# Designing a minibinder for a Bacillus phosphopantetheine-binding protein

The target is a phosphopantetheine-binding protein from Bacillus.

Target sequence: MRKVSRQGVEYIAPCTPTEQALVTAWESVLGVKRIGLLDNFYDLGGDSIKSIQVSSRLFQAGYKVEMKHLLKYPTIGATQRIC

Starting design: SPEEERQRARQRILMRILAVAEGNPDVPLDEKDIRALELSDAEEIFILLQDAKKDFVEEADPEDEENKRLAKVYKKFIKEMAERIEFLKKNN

A model of the two together, with the target as the first chain:
């Protein structure tokens, strides 16, 4: 995949169902594949509006998501847990 | 249930914010939805709005009249959330 730069970011796969749902939503909204727990939402082309789009997709899938974590801790690992 | 209604109200507000981000200045928030918010909802949306407005203002041509209208809508939504937050803090 020849998309955004992830140089120097370690890949840590999602472990929990919530982490997997977040990865799926991020991939859909950002257009980036193989998102790991340490990837930075904004480094991958995210912004506040795309974070709302992620929240909407998760809501439609039945998940509760706290959007403020993306603004302060823009990785999936920081908002959930690191496996 | 009351929790489901709260979540739906929250979602409708988020969809109005997305409509503003897509360039539609005529998407007022529904007062019933605002009244359904708990403190944590209103605080979360307040932060999201401030960040969205900041991103918009940093990228938008300030001389464009439509951008001026959109900036005013973000400011109005921020004011409405601030008022809801203040109400909840005073009445709890």
């Amino acid at each position: 995949m020849r998309k955004v730069s992830r140089q120097g970011v370690e890949y840590i796969a999602p472990c929990t169902p919530t982490e997997q749902a977040l990865v799926t939503a991020w991939e859909s909204v950002l257009g980036v594949k193989r998102i790991g727990l340490l990837d930075n939402f904004y480094d991958l082309g995210g912004d506040s509006i795309k974070s709302i789009q992620v929240s909407s997709r998760l809501f439609q899938a039945g998940y509760k998501v706290e959007m403020k974590h993306l603004l302060k801790y823009p990785t999936i690992g920081a908002t959930q847990r690191i496996c | 249930s009351p929790e489901e209604e709260r979540q739906r109200a929250r979602q409708r507000i988020l969809m109005r914010i997305l409509a503003v981000a897509e360039g539609n200045p005529d998407v007022p928030l529904d007062e019933k939805d605002i009244r359904a918010l708990e403190l944590s909802d209103a605080e979360e949306i307040f932060i999201l709005l401030q960040d969205a407005k900041k991103d918009f203002v940093e990228e938008a041509d300030p001389e464009d009249e439509e951008n001026k209208r959109l900036a005013k809508v973000y400011k109005k939504f921020i004011k409405e959330m601030a008022e809801r937050i203040e109400f909840l803090k005073k009445n709890n």

All structures and effects on binding described here are computed predictions, not measurements.

## Helix 1 of the binder

Q11->V vs. the starting design (predicted binding): a large advantage to the starting design. Binder Q11 hydrogen bonds to target S56 and rests against target F59, whereas the valine mutant has no reliable docked position. Valine is shorter and has no polar group, so it probably lacks both the reach and the bonding that this site uses.

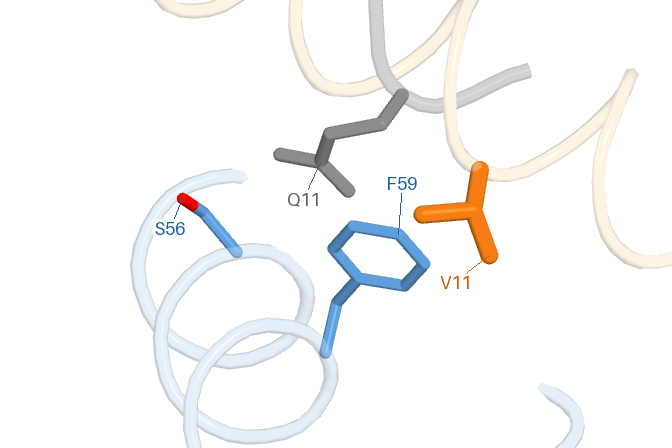
Q11->V beside target S56 and F59, with the old side chain gray, the new one orange and target residues blue. In every panel, a dashed line is a polar contact in that particular model; the description keeps to bonds found in a majority of the models.

Introduced into the starting design, M15->N produces a predicted gain in binding. Both side chains only graze target S56, so their own contacts do not explain the result. The benefit may be indirect, since binder Q11, one helical turn away, now hydrogen bonds to target S55. This mutant becomes the current lead.

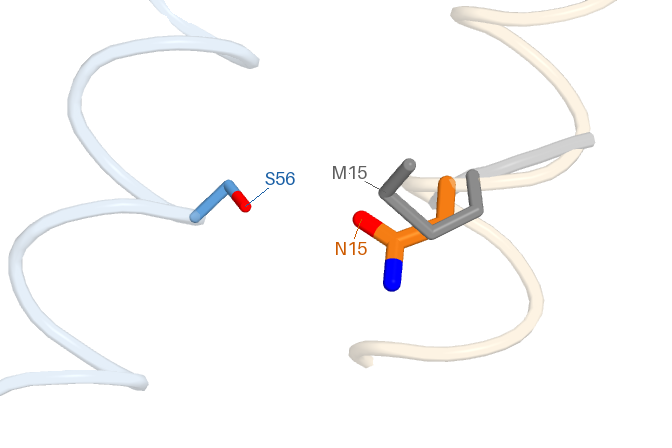
M15->N beside target S56.

The Q11->V mutant is built again, this time from the current lead, and is predicted to be the weaker binder. Glutamine here bonds to target S55 and touches F59, while valine again leaves the docking uncertain. Whichever serine is its partner, the amide seems to help locate helix 1.

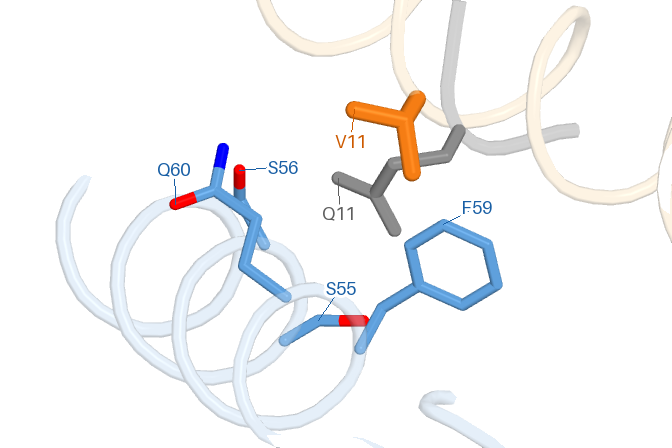
Q11->V with target S55, S56, F59 and Q60.

Put simply, I17->W is predicted to make this binder stick far less tightly. Binder I17 makes a hydrophobic contact with target I52, and with tryptophan no dependable complex emerges. The large, rigid indole ring probably cannot fit where the two isoleucines meet.

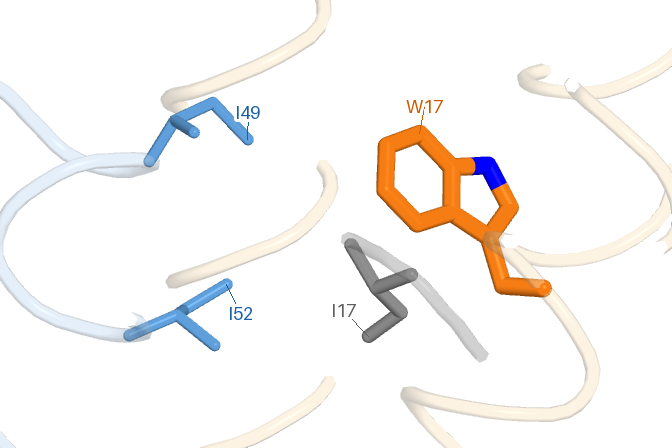
I17->W near target I49 and I52, with the mutant laid onto the earlier design's pose.

Q11->Y vs. the current lead (predicted binding): advantage to the lead. Glutamine's contacts with target S55 and F59 give way to an uncertain placement of the binder. Tyrosine can hydrogen bond, but its hydroxyl sits at the far end of a bulky ring, which may be the wrong geometry for these serines.

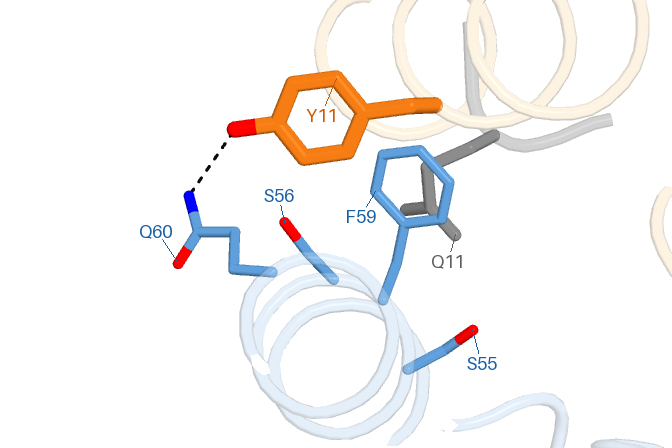
Q11->Y with target S55, S56, F59 and Q60.

## The edges of the interface

Introduced into the current lead, Q7->A produces no net change in predicted binding. Binder Q7 brushes target F59 and K64, and alanine keeps only the light touch on F59. Such glancing contacts appear to contribute little, and the lead stays as it is.

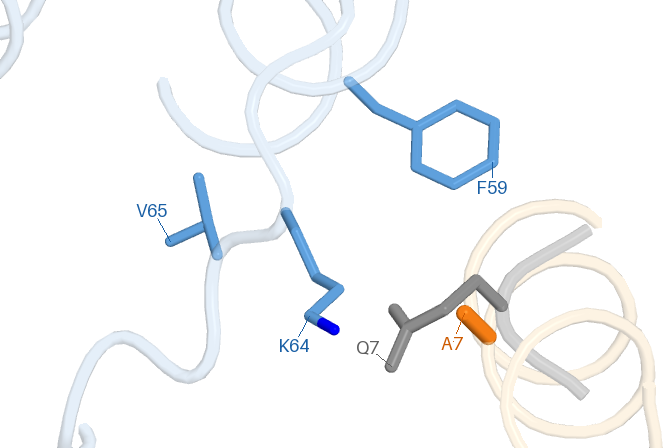
Q7->A with target F59, K64 and V65.

The S40->A mutant, built from the current lead, is predicted to bind neither more strongly nor more weakly. Binder S40, in helix 3, only just reaches target K68, and alanine has no consistent partner. The serine hydroxyl seems dispensable, but the substitution brings nothing and is not kept.

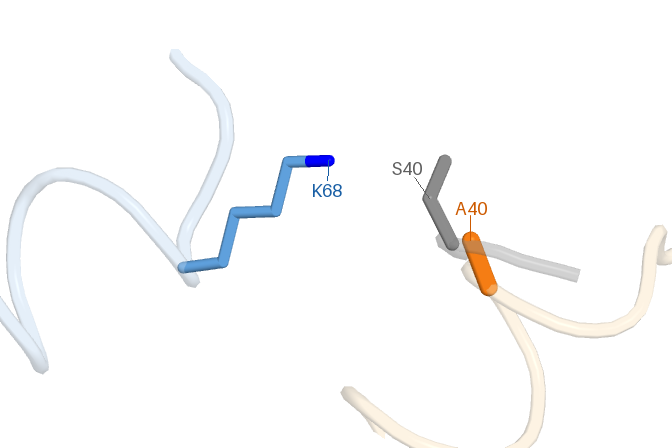
S40->A beside target K68.

Put simply, R10->W is expected to make the binder stick less tightly. Binder R10, in helix 1, skims target S55, V65, E66 and M67, while tryptophan settles against M67, K68 and L71. Elsewhere, however, binder D51 loses its hydrogen bond to target S48, and binder A52 parts from target I49. The ring may gain local packing at the cost of seating helix 3 less well.

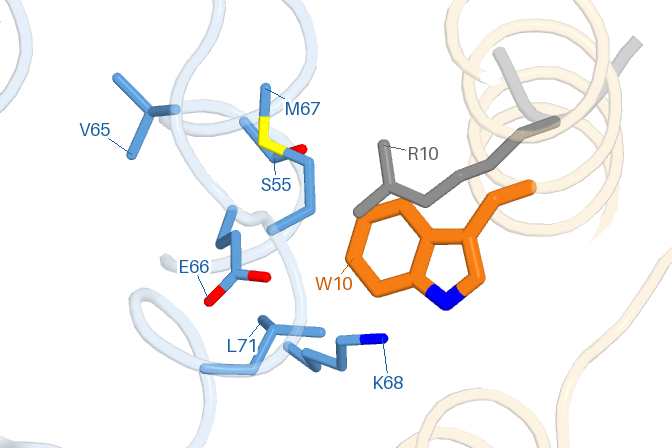
R10->W with target S55, V65, E66, M67, K68 and L71.

## Helix 3 and the target's M67 region

L48->I vs. the current lead (predicted binding): a tie. Binder L48 lies against target S48, I52 and L71, whereas isoleucine meets I52 and M67. The two side chains match in size and hydrophobicity, so moving the branch apparently trades one set of contacts for a comparable one. Leucine stays.

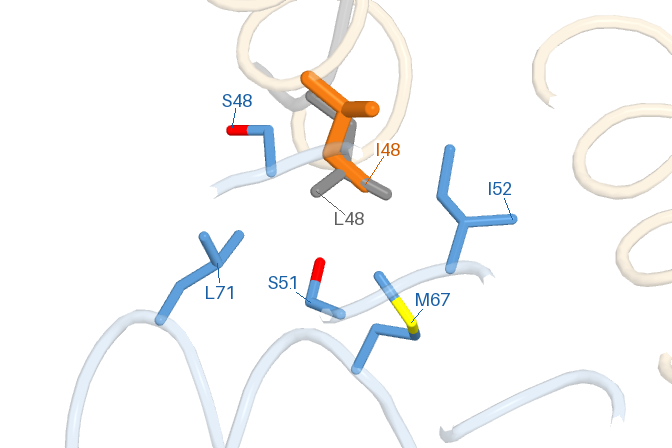
L48->I with target S48, S51, I52, M67 and L71.

Introduced into the current lead, E44->R produces a large loss in predicted binding. Binder E44 lies along target M67 and K68 and hydrogen bonds to their backbone, but the arginine mutant finds no convincing position. Arginine cannot accept those bonds, and it brings a long, positive side chain toward target K68. Crowding and repulsion are both plausible causes.

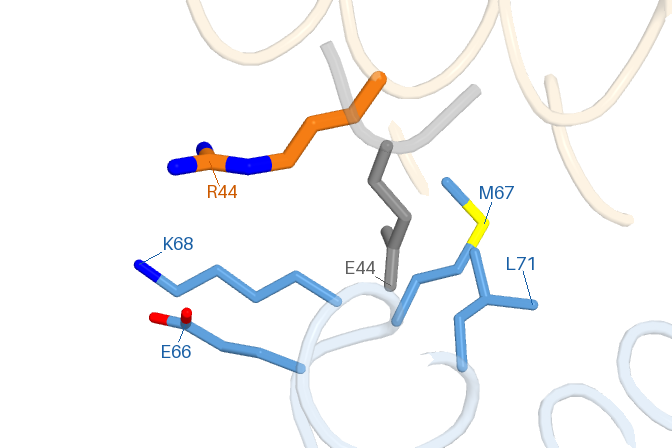
E44->R with target E66, M67, K68 and L71.

The E44->T mutant is built from the same lead and is predicted to be the stronger binder. Threonine gives up the backbone hydrogen bonds and nestles against target M67 and L71. Binder L14 now reaches M67 too, while binder Q11 gains contact with target S56 and loses its bond to S55.

Neither the negative charge nor those backbone bonds are therefore essential. A compact side chain may let both binder helices close around target M67, and it avoids the cost of stripping water from a carboxylate. This mutant becomes the current lead.

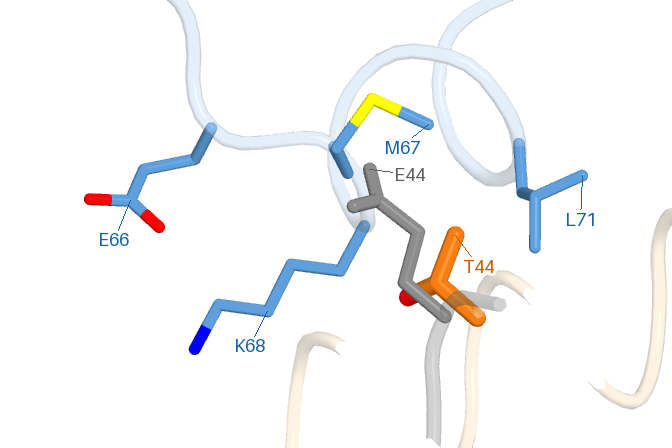
E44->T with target E66, M67, K68 and L71.

## The target surface from I52 to K68

Put simply, R8->K/L14->Y leaves the binder predicted to stick just as before. Binder R8 leans on target F59, while lysine makes no lasting contact. Tyrosine at binder position 14 keeps leucine's partners, target I52 and M67. Elsewhere, binder Q7 moves from target K64 to F59, binder T44 reaches target K68, and binder L48 reaches target M67. The substitutions could each be neutral or could offset one another, and neither is kept.

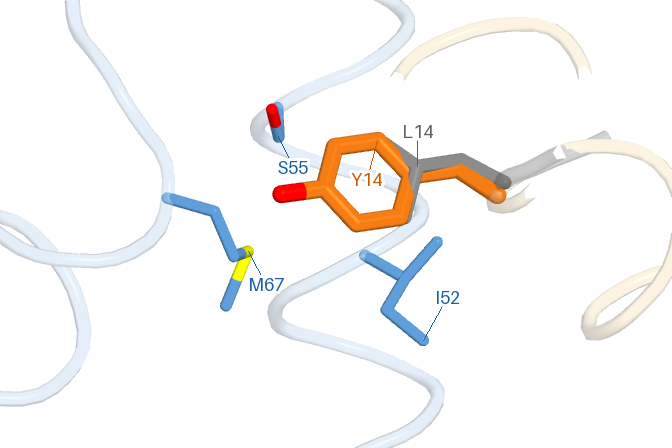
L14->Y with target I52, S55 and M67.

Q11->H/S40->D vs. the current lead (predicted binding): advantage to the mutant. Binder Q11 touches target S56 and F59 and, in this lead, hydrogen bonds to S56. Histidine drops that bond but extends its contact to target Q60. At binder position 40, aspartate turns a faint touch on target K68 into close contact and a salt bridge. Binder Q7 also shifts from target K64 to F59.

A small polar ring plausibly suits the mixed polar and aromatic patch, and a carboxylate complements lysine. Because the substitutions arrive together, neither can be given the credit alone. Both pass into the new lead.

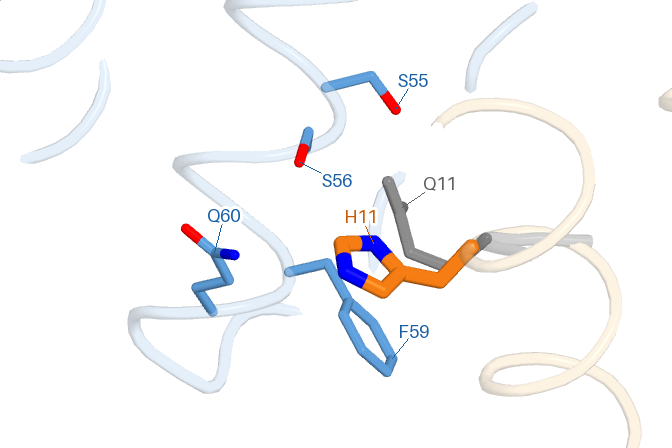
Q11->H with target S55, S56, F59 and Q60.

Introduced into the current lead, H11->L produces a large predicted loss in binding. Leucine still meets target S56 and F59 but loses Q60. Binder R10 also loses its hydrogen bond to the backbone of target V65, and a new contact between binder L48 and target L71 does not compensate. With D40 unchanged, this comparison isolates position 11 and suggests that hydrophobic bulk alone cannot replace histidine.

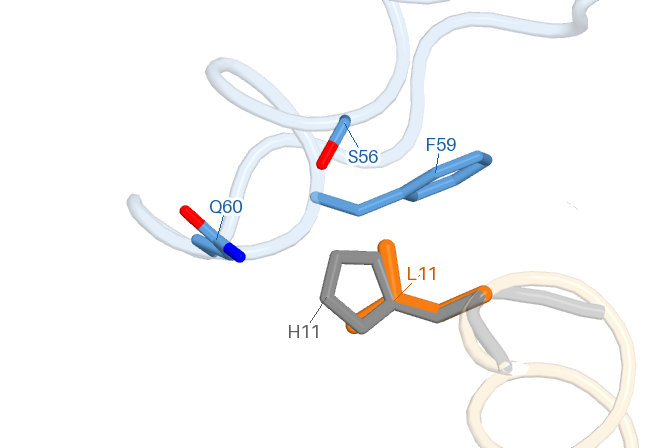
H11->L with target S56, F59 and Q60.

The R8->H mutant, built from the current lead, is expected to bind about equally well. Histidine sits against target F59, which arginine only grazes in this lead, and binder L48 picks up target L71. These added contacts bring no clear benefit, so R8 stays.

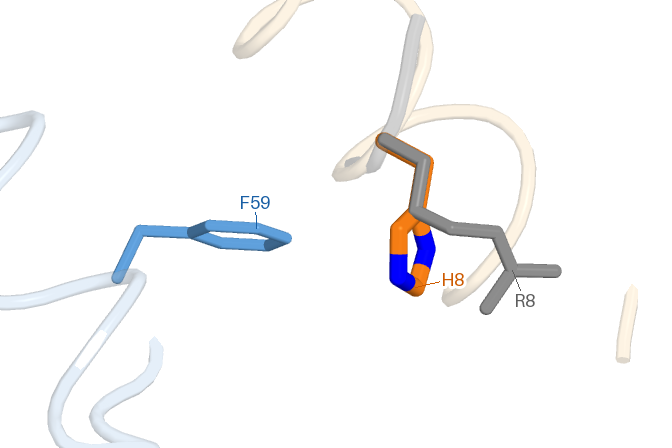
R8->H beside target F59.

Put simply, H11->T/A21->F is predicted to make the binder stick much less tightly. Threonine touches target Q60 and hydrogen bonds to its backbone, but loses S56 and F59. Phenylalanine meets target I49, as alanine does.

The whole binder shifts. Its R10 leaves target V65 and M67 for F59, its L14 leaves target M67 for S55, and its R6 comes close to the like-charged target K64. Threonine may be too short, phenylalanine too large, or both. Neither is kept.

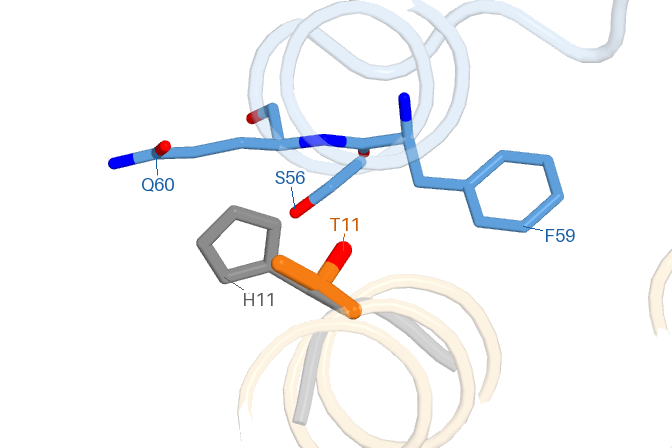
H11->T with target S56, F59 and Q60, with the old binder laid onto the new pose.

## What the target wants from a binder

The best design carries Q11->H/M15->N/S40->D/E44->T. It has a confidently modelled interface and is predicted to bind far better than the starting design.

Final design: SPEEERQRARHRILNRILAVAEGNPDVPLDEKDIRALELDDAETIFILLQDAKKDFVEEADPEDEENKRLAKVYKKFIKEMAERIEFLKKNN

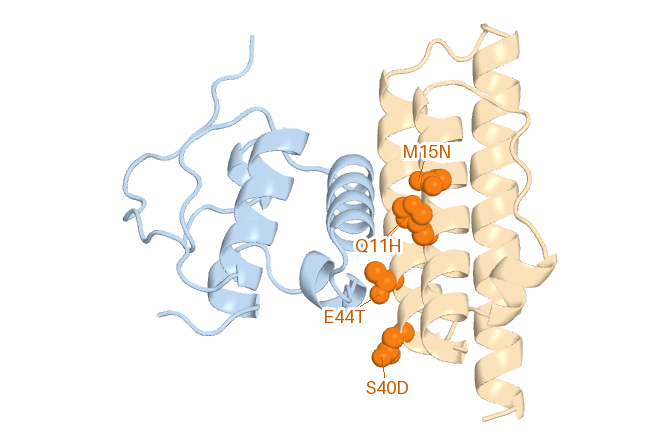
The whole final complex, with the target pale blue, the binder pale orange and side chains that differ from the start as orange spheres.

The predictions favor a hydrophobic center of moderately sized side chains. Binder L14, I17, L18 and L48 gather around target I52, binder A21 and A52 meet target I49, and binder T44, I45 and I47 cover target M67 and L71. Isoleucine is tolerated at binder position 48, as is tyrosine at 14 alongside K8. At position 44, compact threonine is preferred to glutamate, and arginine is strongly disfavored.

Around this center, the predictions favor well-placed polar groups. Binder position 11 does best with histidine or glutamine, polar side chains of medium reach, facing target S56 and F59. Binder D40, favored together with H11, pairs with target K68. Binder R10 hydrogen bonds to the backbone of target V65, and binder D51 to target S48. Asparagine is preferred to methionine at binder position 15, perhaps indirectly, while positions 7 and 8 appear permissive.

The predictions argue against valine, leucine or tyrosine at binder position 11, tryptophan at 10 or 17, and T11 combined with F21. They favor side chains that keep both binder helices seated over those that add a local contact at the expense of the overall fit.